# Substitution by substitution: a minibinder for a LuxR-type domain

The target is an HTH LuxR-type domain-containing protein from Streptomyces: MPSRASAQKAEAVRALSGNHTGIDDAPVQGVEGPARPLAPGDPGGISHLTPRERQVLILIGQAAPNRAISRQLVITERTVKAHLANLMVKVGVSTRVEAAIFAYVHHHAIRRPAA

The starting binder is a two-helix design of 67 residues: SKKKKARRRARIIRRAKRVMRQAYRWFRRTYGRASRRAFRRFERFLRRAFRNLIEEIEEDEEEEEEE

Folding the sequences together gives this model.
């Protein structure tokens, strides 16, 4: 007999996918559990980001290169690198790829206005 | 020195590839067969993020040489 937990999980995933026709611009579904290793980094660090660091991280989560971030935020690439270095320490990641995955997974929390 | 730059670059790339494989396996386990389009989009995102890392490393090395 197949496991009931496996069958219930497969059904839940299928139902969520059927409800989200616009998944191309939606957050990653089913990734907001602390029980699963989702991404490197510490989402608790998001509250410590400055507004500029938050803007940089959002664009990193869209896989934007530094030149595109520089143009969009009207700052130098050197400044983009500085913001990226600072935000990586705050969210506990070591490379921009990790930061990109972190931002992709947690994009909703990163885009939320500060409480 | 070029040798230290090469070792640092290799370490960064190796870590990034490891993290990408973990993210890829996680996405596949989490979604299963929920959406092939979402899976391809995530794969393209990871490839783009990796390309940007390589570009950043190359730009940093060029700036160090332009002192």
């Amino acid at each position: 007999m197949p496991s009931r937990a496996s069958a219930q999980k497969a059904e839940a995933v299928r139902a969520l996918s059927g409800n989200h026709t616009g998944i191309d611009d939606a957050p990653v579904q089913g990734v907001e559990g602390p029980a699963r290793p989702l991404a490197p980094g510490d989402p608790g660090g998001i509250s410590h980001l400055t507004p500029r660091e938050r803007q940089v991280l959002i664009l990193i989560g869209q896989a934007a290169p530094n030149r595109a971030i520089s143009r969009q935020l009207v700052i130098t690439e050197r400044t983009v690198k500085a913001h990226l270095a600072n935000l990586m320490v705050k969210v506990g990641v070591s490379t921009r790829v990790e930061a990109a995955i972190f931002a992709y997974v947690h994009h909703h929390a990163i885009r939320r206005p500060a409480a | 020195s070029k040798k230290k730059k090469a070792r640092r670059r290799a370490r960064i790339i190796r870590r990034a590839k490891r993290v990408m494989r973990q993210a890829y396996r996680w996405f596949r386990r989490t979604y299963g067969r929920a959406s092939r389009r979402a899976f391809r989009r995530f794969e393209r995102f990871l490839r783009r993020a990796f390309r940007n890392l390589i570009e950043e490393i190359e730009e940093d090395e060029e700036e160090e040489e332009e002192e």

The site is mostly helical. On the target, V97, A100, I101 and Y104 form a hydrophobic patch beside the stretch from G61 to P65. Charged R96, E98, E77 and K81 lie around it, along with a loop containing P37 and L38.

All structures here are predicted, and every effect on binding is a computational judgment of the interface, not a measurement. Each candidate is built from the best design so far, the incumbent, and compared with it.

1. The first candidate is W26R/S35L, and in the model it appears to impair binding severely. Binder W26 lies against target V28, V31 and L38, whereas arginine keeps only L38. The new leucine at 35 reaches target V13. Lost packing or extra positive charge on an arginine-rich helix could be responsible, though the two substitutions cannot be separated.

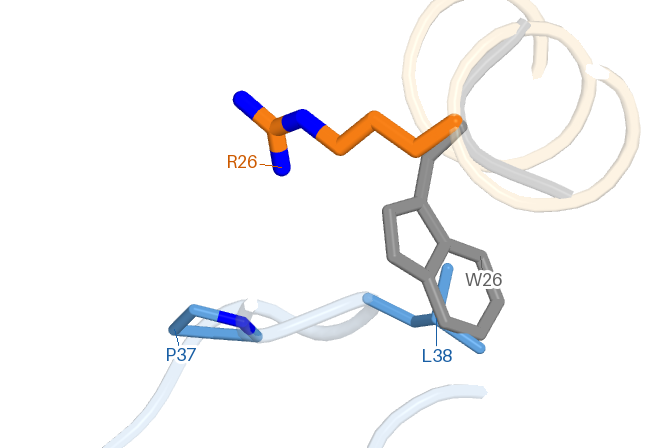
W26R near target P37 and L38, with the old binder laid onto the new pose; old side chains are gray, new ones orange and target residues blue. Dashes in these pictures mark polar contacts in a single prediction; the text counts only contacts that most of the models share.

2. Against the incumbent, I12K/R41L/F45Y/E56M loses heavily on predicted affinity. The model cannot place this binder with confidence, so there are no new contacts to read. Originally, binder F45 nestles among target G61, Q62, A63, A100 and Y104, and binder E56 forms a salt bridge with target R96. Tyrosine may force a hydroxyl into a snug pocket, and methionine cannot supply the bridge.

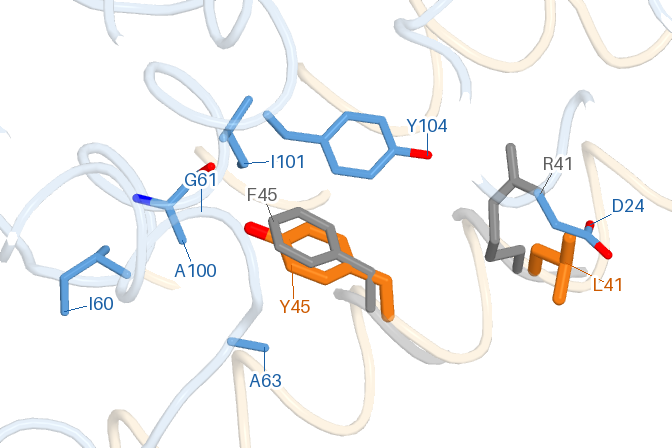
F45Y and R41L laid onto the earlier pose, with target residues including G61, A63, A100 and Y104.

3. For M20L/L46I/E59Y/E63Y, the model expects binding to fall. The binder shifts, and its L20 touches target I101 as well as V97, but isoleucine at 46 loses the hold that leucine has on I101. Tyrosine at 63 gives up a salt bridge to target K81, while tyrosine at 59 only grazes E77 and K81. The losses seem to outweigh the extra packing.

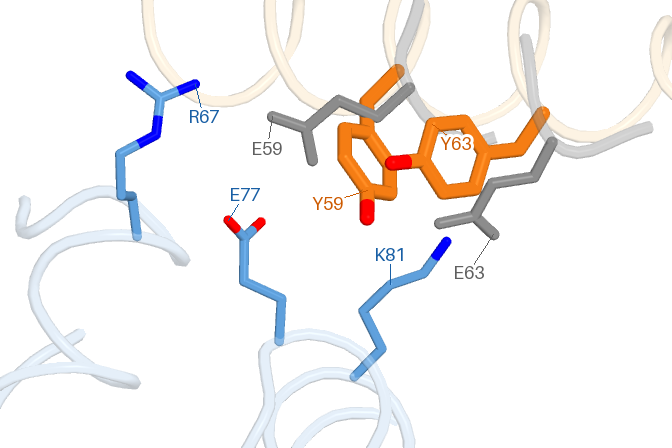
E59Y and E63Y with target R67, E77 and K81.

4. The binder bearing R15Q/F42M/E59Y/D60W is predicted to stick far worse than the incumbent. No reliable pose emerges. Two salt bridges are removed at once, from binder R15 to target E98 and from binder D60 to target K81, as is the aromatic ring that rests on target Y104. Any of these could matter.

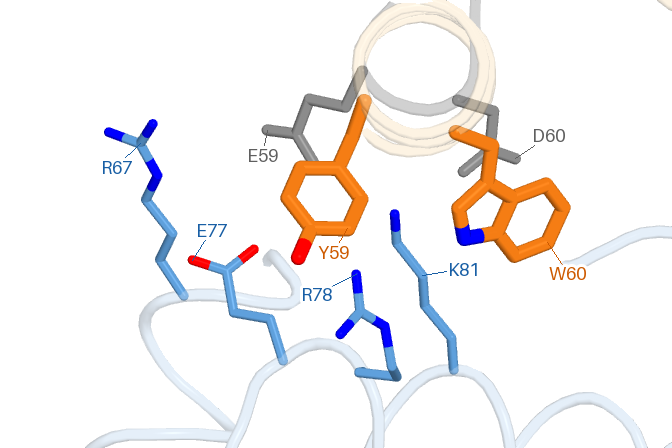
E59Y and D60W laid onto the earlier pose, with target R67, E77, R78 and K81.

5. Modeled next is V19I/T30S/A34E/E55P, which appears to weaken binding greatly. In a shifted pose, binder residue 19 trades target P40 for V97, binder A16 loses V97, and binder N52 loses P65. Glutamate at 34 drops alanine's contact with target V13. Proline at 55 also sits within the second helix, where it cannot donate a backbone hydrogen bond and may distort the structure.

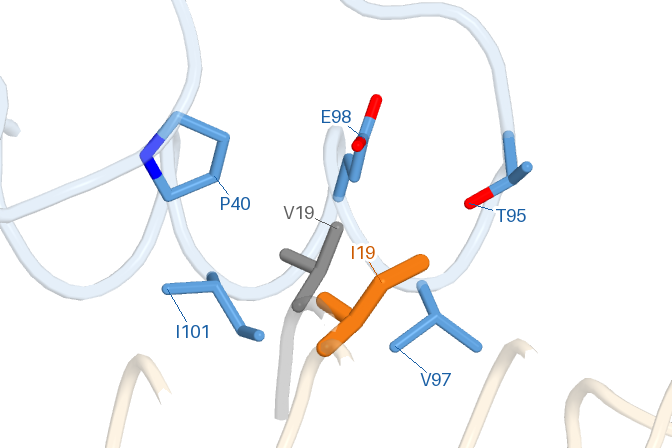
V19I with target P40, T95, V97, E98 and I101.

6. Compared with the incumbent, I12P/N52D loses by a wide margin on predicted affinity. Its placement is uncertain. Binder N52 normally hydrogen bonds to the backbone of target A63 and packs against P65 and R96. Aspartate has nearly the same shape but no side-chain donor, which may explain the loss. So might the proline in the first helix, although I12 itself only brushes target T95.

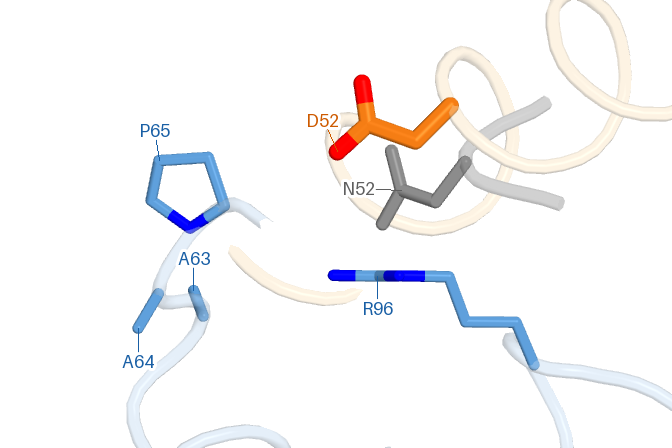
N52D with target A63, A64, P65 and R96.

7. With F45E/E63R, the model expects binding to drop sharply. It finds no convincing pose. Glutamate brings a charge to the largely nonpolar pocket that binder F45 fills, and arginine at 63 replaces an acidic partner of target K81 with a like charge. Both look chemically unfavorable.

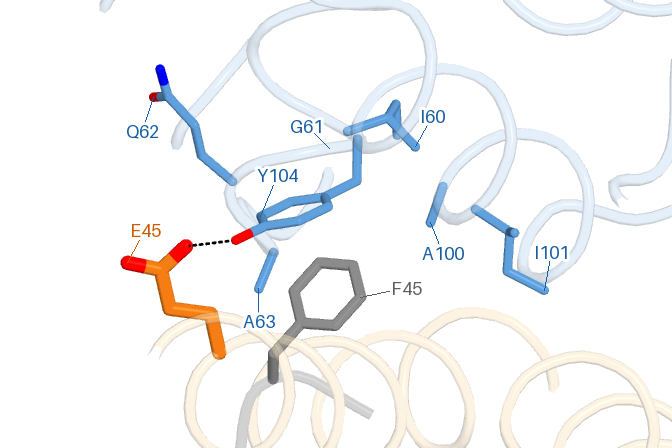
F45E with target residues including G61, A63, A100, I101 and Y104.

8. The binder carrying F45W/N52K is predicted to hold the target much less well than the incumbent. Again its position is unresolved. Tryptophan is aromatic but may be too large for the pocket by target A63 and A100. Lysine can donate hydrogen bonds, but it is longer than asparagine and would put positive charge beside target R96.

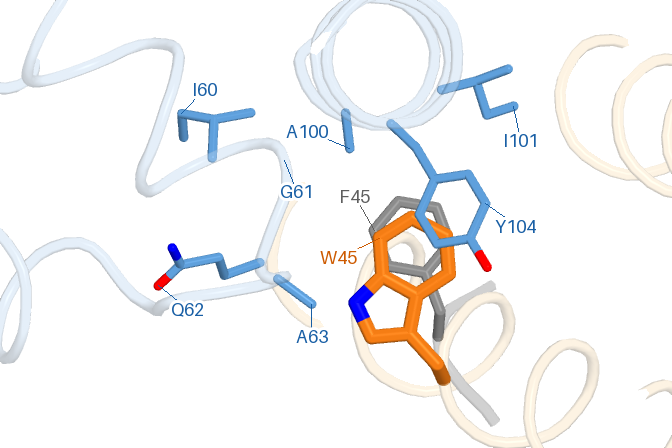
F45W laid onto the earlier pose, with target residues including G61, A63, A100 and Y104.

9. Here the model is given R37N/R41Q/L46E/F50E, and binding appears to suffer. Binder positions 37 and 41 make no lasting contact before or after. Glutamate at 46 only skims target I101, where leucine packs properly, and residue 50 stays in marginal contact with V97. The pose survives, but two carboxylates are probably poor neighbors for this hydrophobic patch.

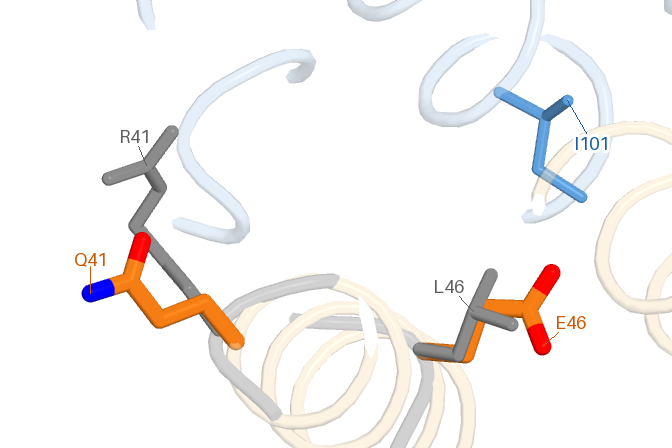
R41Q and L46E with target I101, the old binder laid onto the new pose.

10. Set against the incumbent, A23I/Y31V/L53V/E59R loses on computed affinity. There are local gains: binder I23 adds target L38 to its I101 contact, and binder R59 pairs with target E77, which the glutamate repels. Yet R59 also approaches target R67, and the smaller valines at 31 and 53 lose target V28 and V97, respectively. The pose shifts and the salt bridge from binder E56 to target R96 breaks, a plausible cost.

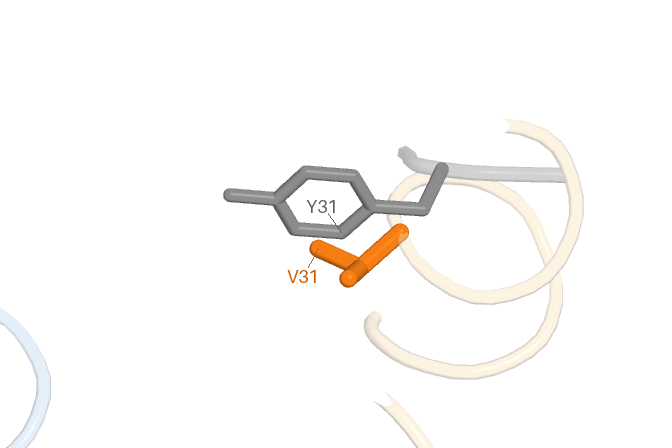
Y31V, with the old binder laid onto the new pose and no target residue close enough to draw.

11. For W26E/E66A, the model expects binding to rise. Binder E26 gives up target V28 and V31, keeps L38 and adds P37, while position 66 makes no steady contact either way. The tryptophan is evidently dispensable. Since arginine at 26 appears in a much poorer candidate, charge may matter near target R36, although no salt bridge forms and neither substitution is tested alone. This candidate becomes the incumbent.

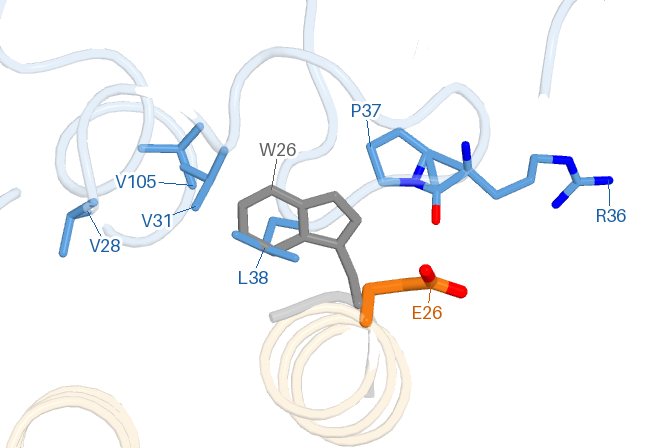
W26E with target residues including V28, V31, R36, P37 and L38.

12. The binder with R15L/A16N/E56K/E63L is predicted to stick far worse than the new incumbent. The model settles on no clear pose. Leucine at 15 can neither hydrogen bond to target S94 nor pair with E98, and asparagine at 16 puts a polar group against V97. Lysine at 56 would face target R96 with a like charge, and leucine at 63 removes a bridge to K81.

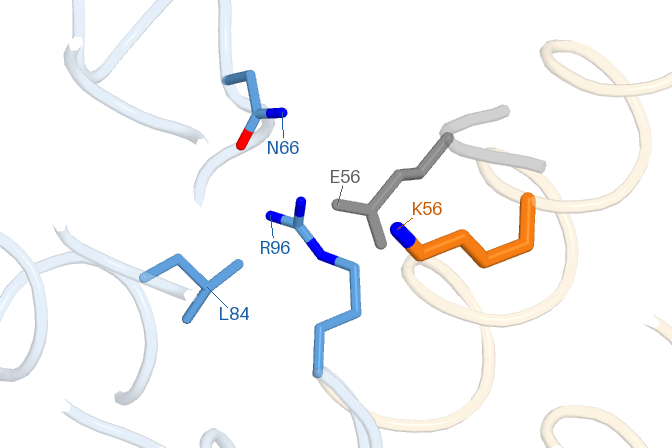
E56K laid onto the earlier pose, with target N66, L84 and R96.

13. The modeled change this time is K5R/Y31H/F39G/E62A, and it appears to enhance binding. Binder Y31, which rests on target L16 in the incumbent, becomes a histidine that just reaches L38. The pose shifts and binder M20 picks up L16. The other three positions have no steady contacts before or after, so the contacts do little to explain the gain. All four substitutions are carried forward.

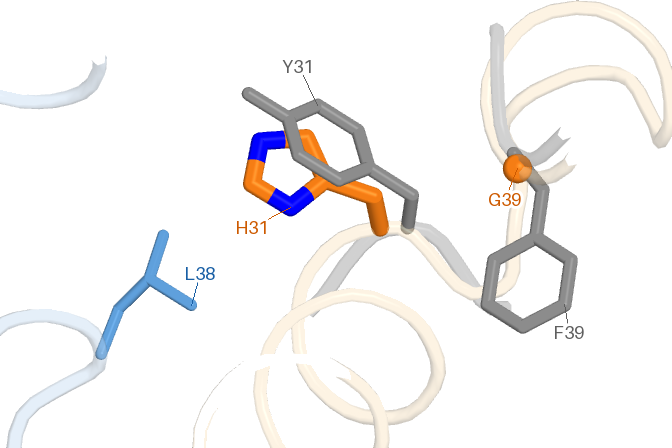
Y31H and F39G with target L38, the old binder laid onto the new pose.

14. Against this incumbent, M20F/R21W/F42Q/E59L loses badly on predicted affinity. No trustworthy pose remains. Phenylalanine is bulkier and less flexible than binder M20, which touches target L16 and V97, and tryptophan at 21 removes a salt bridge to target D25. Glutamine at 42 takes the aromatic partner away from target Y104. Any relief from removing the acid near target E77 is not enough.

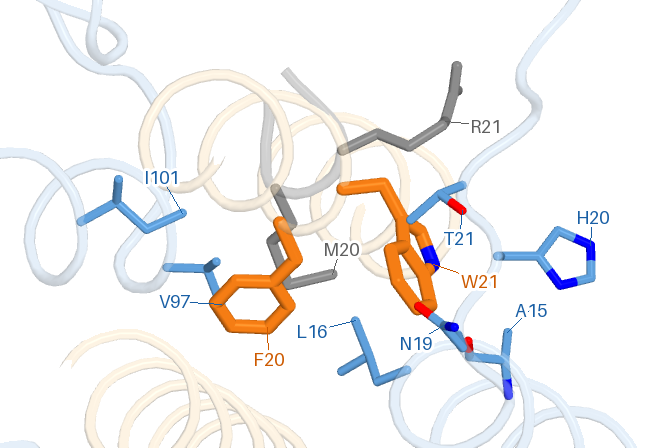
R21W and M20F with target residues including L16, V97 and I101.

15. For V19A/R41K/E56D/E58D, the model expects binding to improve. The shorter D56 keeps the binder's salt bridge to target R96 and adds a hydrogen bond to N66. Binder A19 only brushes target E98 and I101, and D58 loses target A5, but binder R15 gains target T95 and binder F50 settles onto V97. Position 41 stays out of contact. The new hydrogen bond is an appealing explanation, though it cannot be given sole credit. The whole set enters the incumbent.

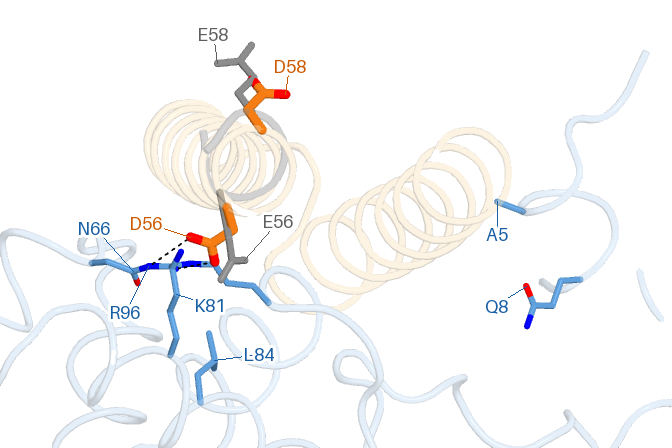
E56D and E58D with target residues including A5, N66 and R96.

16. The binder bearing I12Q/A23S/F45N/L53P is predicted to stick much more weakly than the incumbent. It has no dependable placement. Asparagine is probably too small and polar to replace binder F45, and serine at 23 brings a hydroxyl to target I101. Proline at 53 removes a leucine from target V97 and may also kink the binder's helix.

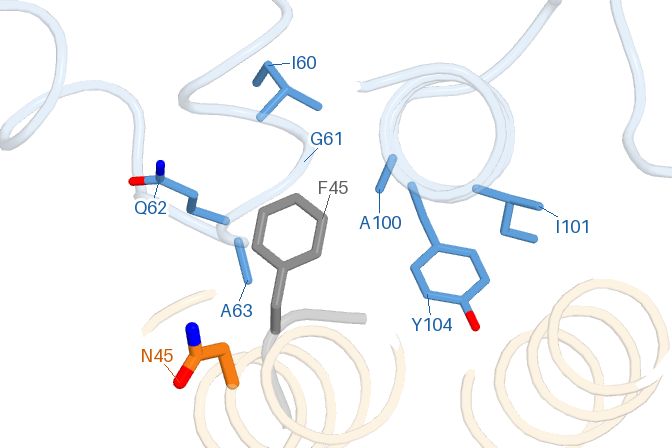
F45N with target residues including G61, A63, A100 and Y104.

17. With A23G/N52Y/D56S/D60W modeled, binding appears to be greatly impaired. The pose is again uncertain. Binder N52 now hydrogen bonds to the backbone of both target A63 and A64, an arrangement that bulky tyrosine is unlikely to reproduce. Serine at 56 and tryptophan at 60 remove the charges that pair with target R96 and K81, and glycine at 23 loses the methyl group facing I101.

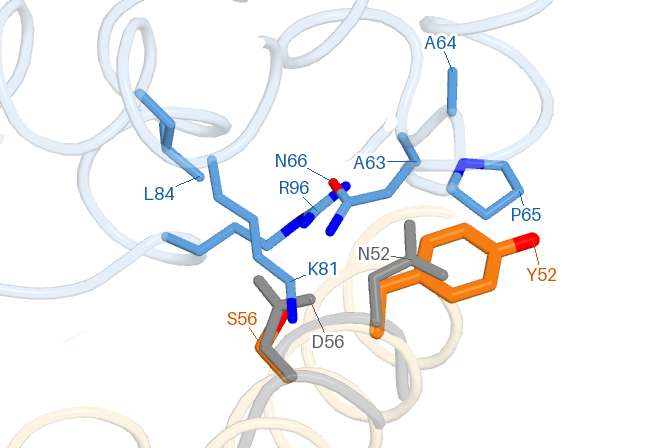
N52Y and D56S laid onto the earlier pose, with target residues including A63, A64, N66 and R96.

The best design overall is candidate 15, which also carries the substitutions of candidates 11 and 13: SKKKRARRRARIIRRAKRAMRQAYREFRRTHGRASRRAGRKFERFLRRAFRNLIEDIDEDEAEEEAE

Its interface is modeled with confidence, and it is predicted to bind far better than the starting design.

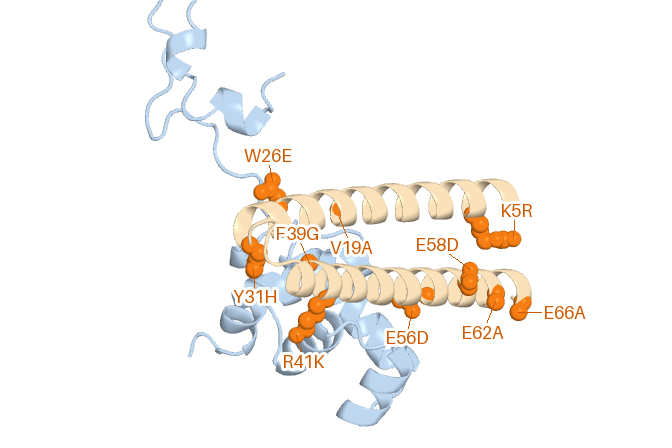
The final complex, with the target in pale blue, the binder in pale orange and side chains that differ from the start as orange spheres.

So what does this target want? Every candidate changes several residues, so these preferences are inferences. The predictions favor a hydrophobic center, with binder F45 in the pocket formed by target G61 to A63, A100 and Y104. Tyrosine, tryptophan, glutamate and asparagine at 45 all occur in candidates with no reliable pose. Around it, the favored designs keep binder F42 on target Y104, A23 and L46 on I101, and A16, M20, F50 and L53 on V97.

At the polar rim, the predictions favor binder N52 for the backbone of target A63 and A64, and an acid at 56 for target R96, with aspartate also reaching N66. They likewise favor binder D60 for target K81, and binder R15 for target S94 and E98. Positions 19, 26 and 31 appear more tolerant, accepting alanine, glutamate and histidine, respectively.

The changes to avoid, on these predictions, are polar or charged groups against the hydrophobic patch, replacements for N52, prolines within the helices, and loss of the acids at 56 and 60.